# Fitting a minibinder to a LacI family regulator

The starting design is a 75-residue minibinder that pairs two of its strands with strands of its target, a LacI family DNA-binding transcriptional regulator from an unclassified Paenibacillus. Its hydrophobic side chains rest against nearby target helices and loops.

Target sequence: MNKEKITIQDIADSLGLSRNTVSKALNNHPSLPGDTHSKVIQRATEMNYKHARIDLNESFCILEDDRYFADYKWLKERLASMKKLPSAFVCANDFIAIHVIRILKDLNIRIPEEVMVCGFENAPESRIVEPHLTTVHIHRSEMGFLAAEMLLSRIENPDRPPQVTYVKTKPIFRQSTGHV

Starting binder: KKKKKNYLVVIENVLTISFDEDDNTLTIDPDVAIRVVDPDGDDDVSVVDEPPPSESMKLPLKKDDVVVIAVVDSS

Structure prediction before any mutation:
Amino acid sequence: MNKEKITIQDIADSLGLSRNTVSKALNNHPSLPGDTHSKVIQRATEMNYKHARIDLNESFCILEDDRYFADYKWLKERLASMKKLPSAFVCANDFIAIHVIRILKDLNIRIPEEVMVCGFENAPESRIVEPHLTTVHIHRSEMGFLAAEMLLSRIENPDRPPQVTYVKTKPIFRQSTGHV
Amino acid sequence: KKKKKNYLVVIENVLTISFDEDDNTLTIDPDVAIRVVDPDGDDDVSVVDEPPPSESMKLPLKKDDVVVIAVVDSS
């Protein structure tokens, strides 16, 4: 059983709240009623907040499969079989996003006019693919340094409770979502 | 001996995606989470770091359909 986090949107969907309300509750925003805060915290704990699986027949679809990373032909067949194009593909990394862009172009689907695409990790290829890929910059050196510090701290102080550290990211807007 | 203990470093791209039906806007909050876990152990969350404010992506959409494509945790 791996540590899994669901998204803020999954929590919001399960409670019938907006994403902003859930985000405020997770951050202890003082403007929220107390019972809303408690509901959100309890639900997040129950749902084990992480990336969730959603089939293609819902408004939000999550496709999780190792083959997305390694099997271009499989991904192309999967996307070509979609009965209805989504407004956007939000991809877990740029490698997947670039494959999606290539497949959409092979299918003569215009990006971003018909479908937007965004990725994650700001790989160098995100500036080369056409349209240029909207993505998220991650600070790899800082991530490695923090991971090493956290590992050493755990080894040196095994009685300390385990912790999660979040590393800031920065969105990079490009042509694949209609930006310049 | 304490040096025989194996720890696992887990780094996750966390994509929090929401859609506001009132203005047809997709909000994506991208985060990276790091934890060190004992795969045999007691890794229930008992202390949680305060997450920093995320810088969001906001995309106005014509439709409310979004597909998220994820890699099952690189394993």

Every structure and outcome here comes from computer prediction, with no binding measured. Mutated residues always belong to the binder, and the partners they touch belong to the target.

## Step 1

Problem: Ile11 packs on target Met143, Ser18 has no steady partner, and Lys62 and Lys63 graze Ser87. What are Ile11Met, Ser18Ala, Lys62Arg and Lys63His likely to do to binding?

Solution: Likely nothing, and the starting design stays. Met11 keeps the same partner, while Arg62 hydrogen-bonds to the Glu114 backbone and His63 to Ser87. Such bonds may merely replace bonds to water.

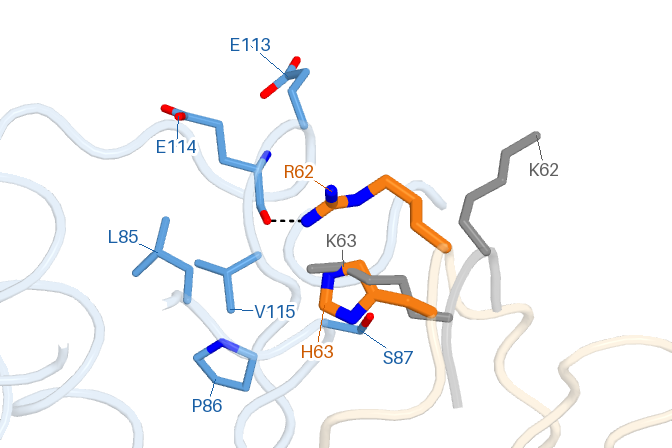
Lys62Arg and Lys63His near target Ser87 and Glu114, with old side chains gray, new ones orange and target residues blue. Each close-up shows one of several predicted models, with close polar atoms joined by dashes; the text counts only contacts that most of the models share.

## Step 2

Problem: Met57 packs on target Thr134, Pro171 and Phe173. Asp65 forms a salt bridge with Lys84 and pairs with the Ser87 backbone. Do Met57Ile and Asp65Ser weaken predicted binding?

Solution: No, they strengthen it, and both carry forward. Ile57 keeps Pro171 and Phe173, while Ser65 gives up the salt bridge but hydrogen-bonds to Ser87. The stiffer isoleucine may suit this hydrophobic patch, though either mutation could be responsible.

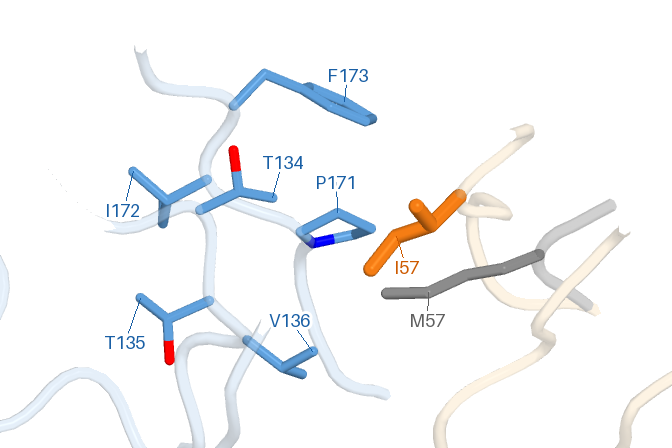
Met57Ile beside target Thr134, Pro171 and Phe173.

## Step 3

Problem: Asn13 hydrogen-bonds to target Ala92 and Glu121, Val47 lacks a partner, Pro51 rests on Tyr166, and Val68 touches Pro86 and Phe89. With Asn13Glu, Val47Ile, Pro51Asp and Val68Thr, is predicted affinity lower than in the best design so far?

Solution: Yes, it is lower, so all are dropped. The binder shifts, and although Ile47 and Thr68 add packing, Asp51 leaves Tyr166. Glu13 loses asparagine's hydrogen bonds and sits near Glu121, where like charges probably repel.

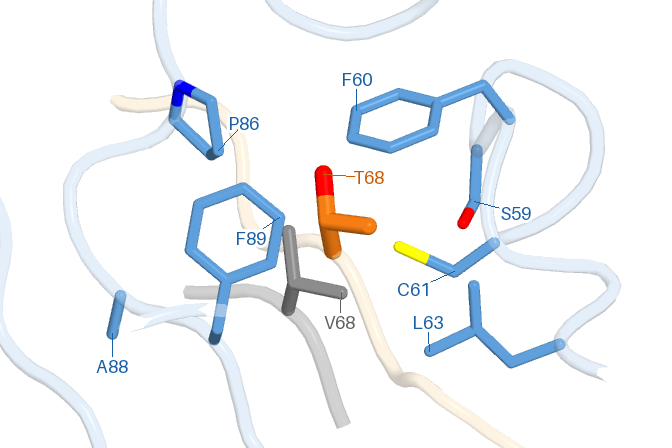
Val68Thr among target Ser59, Phe60, Pro86 and Phe89.

## Step 4

Problem: Val48 packs on target Tyr166, and Val71 only brushes residues such as Ile96. What are Val48Tyr and Val71Pro likely to do to binding?

Solution: Likely diminish it, and neither is kept. The binder shifts, with Tyr48 on Val164 and Pro71 on Phe69. Tyrosine may be too bulky for valine's place against Tyr166, but its effect is not isolated.

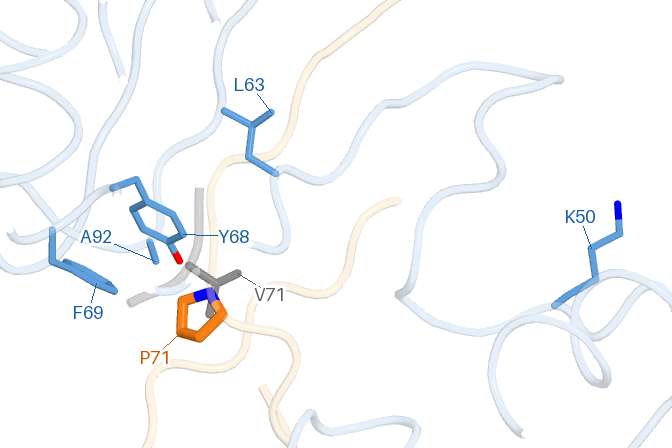
Val71Pro near target Leu63, Phe69 and Ala92.

## Step 5

Problem: Asp31 packs on target Tyr166 and Asp64 grazes Lys84. Ala70 touches Phe69 and Cys91 and pairs with the Val90 and Ala92 backbone. Do Asp31Tyr, Asp64Pro and Ala70Arg weaken predicted binding?

Solution: No, they strengthen it, and all carry forward. In a shifted pose, Arg70 packs on Ile62, Tyr31 only skims Tyr166 and its surroundings, and Pro64 has no steady partner. The contacts do not explain the gain, though proline may stiffen its loop.

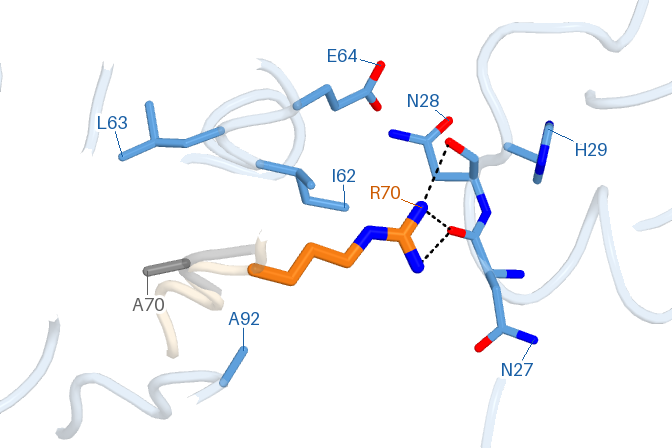
Ala70Arg near target Ile62, Leu63 and Ala92.

## Step 6

Problem: Leu15 packs on target Phe120, and the Lys63 backbone bonds to Ser87. Glu50 barely reaches Arg19, and Val68 grazes Cys61 and Leu63. Does a variant with Leu15Tyr, Glu50Arg, Lys63Ile and Val68Ile retain less predicted affinity?

Solution: No, it retains about the same and is set aside. Tyr15 adds Val90 packing and hydrogen bonds to the Cys91 and Gly119 backbone. Ile63 touches Lys84, and Ile68 pairs with Cys61 and Leu63. Extra contacts need not improve a prediction.

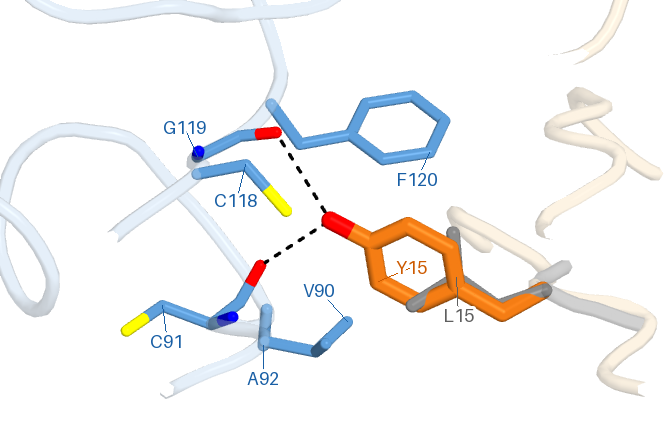
Leu15Tyr among target Val90, Cys91, Gly119 and Phe120.

## Step 7

Problem: Ser46 has no steady partner, and Val71 now packs on target Phe69 and Ile96. What are Ser46Val and Val71Leu likely to do to binding?

Solution: Likely nothing, and neither is kept. Val46 stays out of contact and Leu71 holds only Ile96, suggesting some tolerance among hydrophobic side chains here.

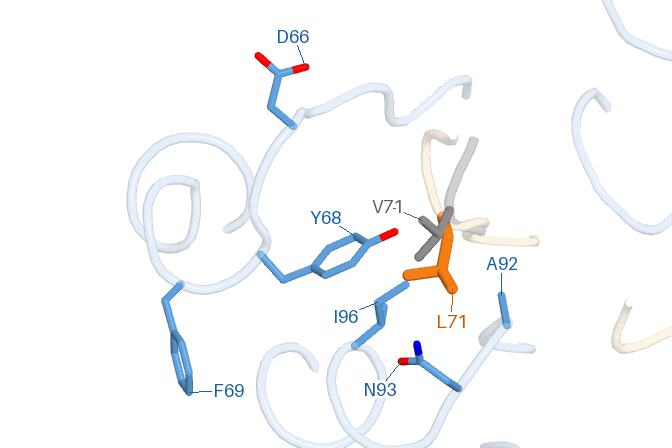
Val71Leu near target Phe69 and Ile96.

## Step 8

Problem: Val36 packs on target Met150, Leu151 and Arg154, while Ile69 packs on Leu63, Phe89 and Ile96. Do Val36Phe and Ile69Val weaken predicted binding?

Solution: Yes, they do, and both are dropped. Phe36 pairs with the Gln163 backbone but loses Met150 and Leu151. Val69 gains Cys91 but loses Leu63 and Phe89. One side chain may be too large for its site and the other too small.

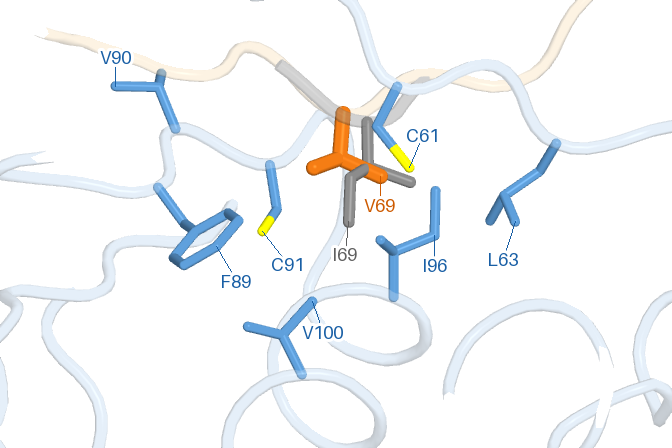
Ile69Val among target Leu63, Phe89, Cys91 and Ile96.

## Step 9

Problem: Tyr7 covers target Leu151, Arg154 and Ile155. Glu21 has no partner, Leu26 grazes Val90, and Ser56 grazes Pro171 and Phe173. Does a variant with Tyr7Val, Glu21Arg, Leu26Val and Ser56Asn retain less predicted affinity?

Solution: Yes, it retains less and is discarded. Val7 no longer reaches Ile155, the binder shifts, and its Val36 loses a hydrogen bond to Arg154. The other replacements make little or no contact, so reduced coverage of this helix is a plausible cause.

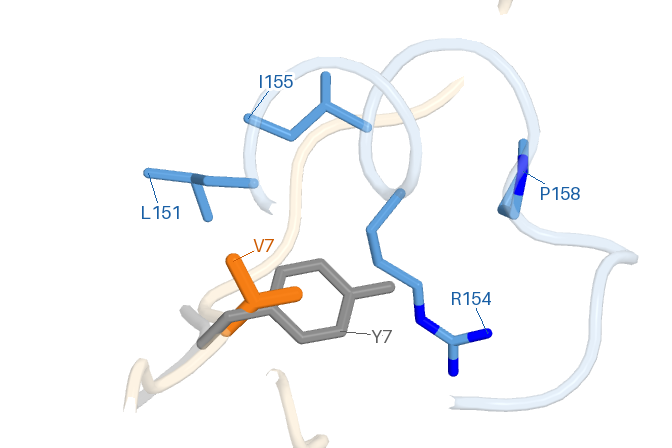
Tyr7Val beside target Leu151, Arg154 and Ile155.

## Step 10

Problem: Val32 packs on target Ile138 and Met143 and pairs with Val167. Leu61 touches Ser87, and Pro64 has no partner. What are Val32Thr, Leu61Met and Pro64Val likely to do to binding?

Solution: Likely diminish it greatly, and none is kept. Thr32 retains its partners, adding Phe120 and a hydrogen bond to Val167, while Met61 stays on Ser87. A hydroxyl in hydrophobic surroundings may be costly. Losing proline may also reshape the loop, since binder Lys63 now approaches the like charge of target Lys84.

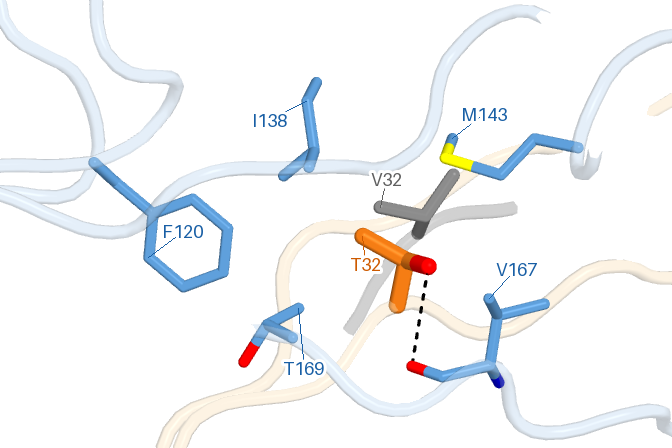
Val32Thr among target Phe120, Ile138, Met143 and Val167.

## Step 11

Problem: Asn13 bonds to target Ala92 and Glu121, Ile57 packs on Pro171 and Phe173, and Pro64 touches nothing steadily. Do Asn13Arg, Ile57Glu and Pro64Ala weaken predicted binding?

Solution: Yes, severely, and all are dropped. The binder shifts. Arg13 forms a salt bridge with Glu121 but loses the Ala92 bond, and Glu57 leaves its patch, probably because a charge suits it poorly. As in step 10, removing Pro64 may contribute.

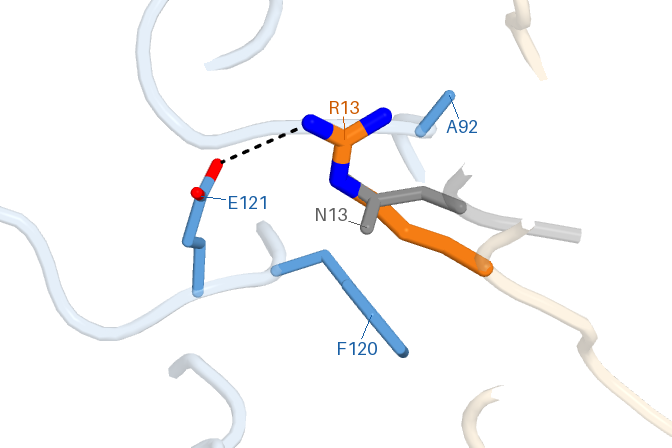
Asn13Arg beside target Ala92, Phe120 and Glu121.

## Step 12

Problem: Phe19 currently has no steady partner, Arg35 packs on target Val164, and Pro52 rests on Tyr166. Does a variant with Phe19Tyr, Arg35Met and Pro52Ser retain less predicted affinity?

Solution: No, it retains about the same and is set aside. Tyr19 reaches Ile54 and Ser52 loses contact. Met35 keeps Val164 and adds target Pro30, suggesting that packing here needs no positive charge.

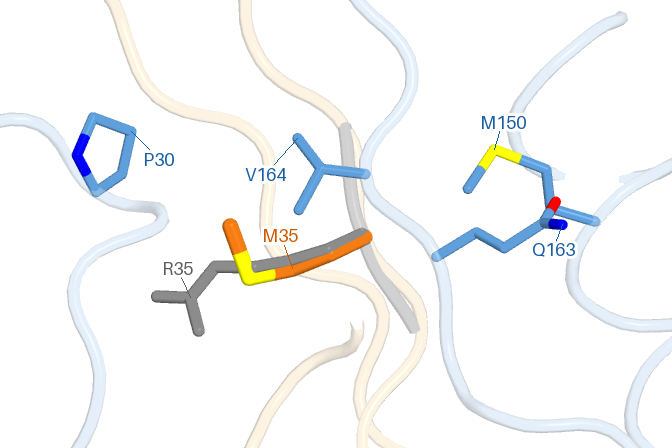
Arg35Met near target Pro30 and Val164.

## Step 13

Problem: Leu15 packs on target Phe120, Ile17 grazes Val90, Phe19 lacks a partner, and Val71 touches Phe69 and Ile96. What are Leu15Gln, Ile17Val, Phe19Pro and Val71Pro likely to do to binding?

Solution: Likely enhance it, and all carry forward. Gln15 keeps Phe120 and hydrogen-bonds to the Cys91 backbone. Val17 still grazes Val90, Pro19 has no partner, and Pro71 keeps Phe69. Glutamine may help by combining packing with a polar tip, but Tyr15 made that bond without a gain, so the credit is uncertain. Val71Pro also appeared in step 4, with the opposite outcome.

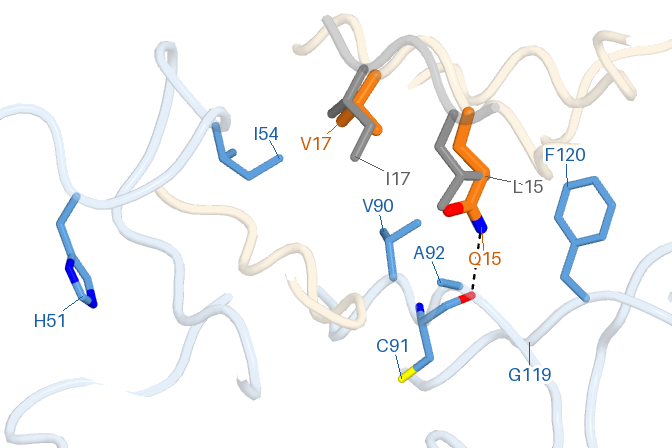
Leu15Gln and Ile17Val near target Val90, Cys91 and Phe120.

## Step 14

Problem: Leu61 grazes target Ser87, and Arg70 grazes Ile62 and Ala92, among others. Lys63 now packs on Leu85 and Pro86 and bonds to Ser87 and the Glu114 backbone. Do Leu61Ile, Lys63Gln and Arg70His weaken predicted binding?

Solution: Yes, they do, and none is kept. Ile61 packs on Ser87, and His70 on target Pro30 and Ala92. Gln63 gains a bond to Lys84 but loses Leu85, Pro86 and Glu114. Lysine's reach may matter in this pose, although earlier designs tolerated its replacement.

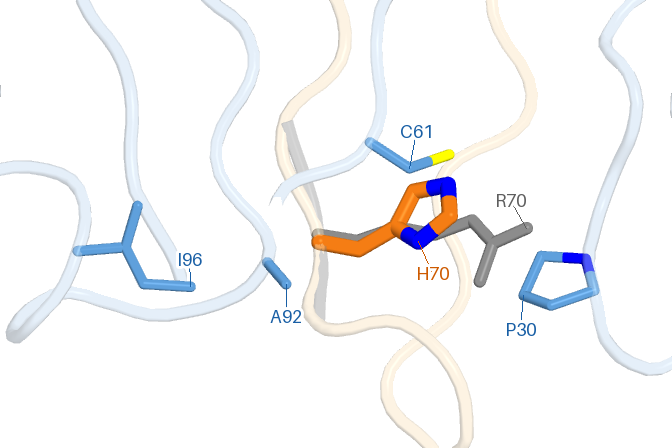
Arg70His near target Pro30 and Ala92, with the old binder laid onto the new pose.

## Step 15

Problem: Neither Pro19 nor Ser74 touches the target steadily. Does a variant with Pro19Leu and Ser74Phe retain less predicted affinity?

Solution: No, it retains about the same and is set aside. Leu19 reaches target Ser59 and Phe74 reaches Asp66. These polar partners probably offer hydrophobic side chains little reward.

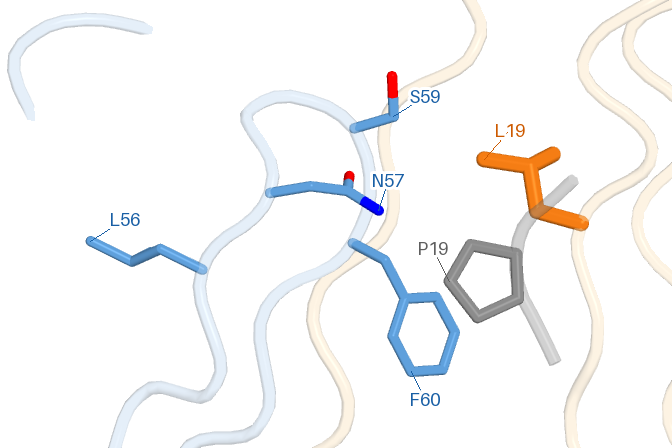
Pro19Leu near target Ser59 and Phe60.

## Step 16

Problem: Val17 grazes target Val90, and Ile28 packs on it. What are Val17Ile and Ile28Phe likely to do to binding?

Solution: Likely diminish it sharply, and both are dropped. Ile17 has no steady partner, Phe28 adds Cys118, and binder Lys63 loses Leu85 and Pro86. Since earlier best designs carried Ile17, crowding by the phenylalanine ring is the likelier cause.

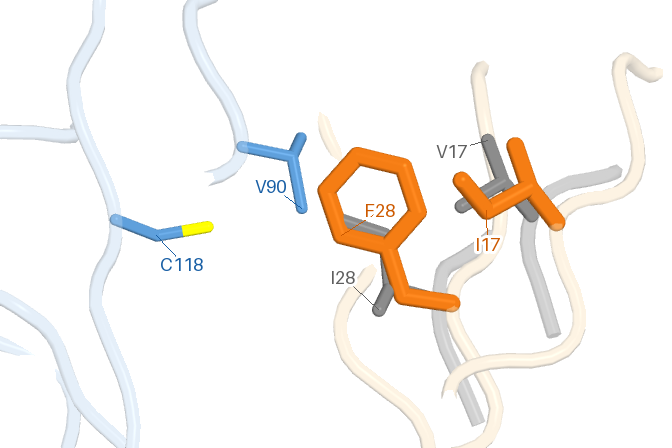
Val17Ile and Ile28Phe near target Val90 and Cys118, with the old binder laid onto the new pose.

## Step 17

Problem: Gln15 bonds to the target's Cys91 backbone, Tyr31 packs on Tyr166, Ser56 grazes Pro171 and Phe173, and Val67 packs on Pro86 and Phe89. Do Gln15Met, Tyr31Phe, Ser56Ala and Val67Ile weaken predicted binding?

Solution: Yes, they do, and none is kept. Phe31 and Ala56 keep their partners, while Ile67 adds Cys61 and Met82. Met15 gains packing on Val90 and Cys91 but loses glutamine's hydrogen bond, which may leave that backbone unsatisfied.

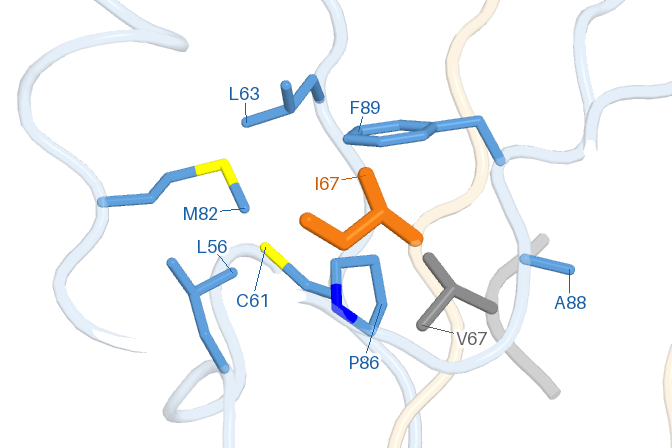
Val67Ile among target Cys61, Met82, Pro86 and Phe89.

## What this target wants

The best design overall comes from step 13 and carries the mutations of steps 2, 5 and 13. Its modelled interface is confident, and it is predicted to bind far better than the start.

Its sequence: KKKKKNYLVVIENVQTVSPDEDDNTLTIDPYVAIRVVDPDGDDDVSVVDEPPPSESIKLPLKKPSVVVIRPVDSS

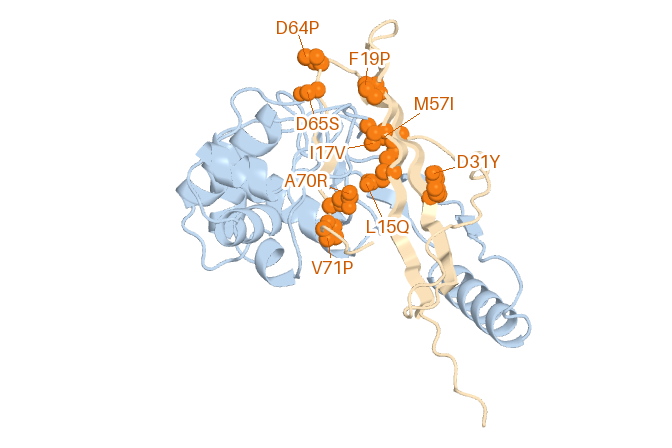
The whole final complex, with the target pale blue, the binder pale orange and side chains that differ from the start as orange spheres.

Because mutations came in groups, preferences at single positions are inferences. The predictions favor backbone pairing from binder Val32 and Ile34 to target Val167 and Thr165, and from binder Val67 and Ile69 to target Ala88, Val90 and Ala92.

Around these strands, they favor hydrophobic side chains of fitting size: binder Ile28 on Val90, Val32 on Ile138 and Met143, Ile69 on Phe89 and Ile96, and Ile57 on Pro171 and Phe173. Binder Tyr7 and Val36 cover the target helix bearing Leu151 and Arg154. Near target Phe120, neutral amides at binder positions 13 and 15 bond to the backbone, and proline at binder position 64 may support its loop.

The predictions argue against a charge at binder positions 13 or 57, a hydroxyl at 32, aromatic bulk at 28 or 36, and shorter side chains at 7 or 69.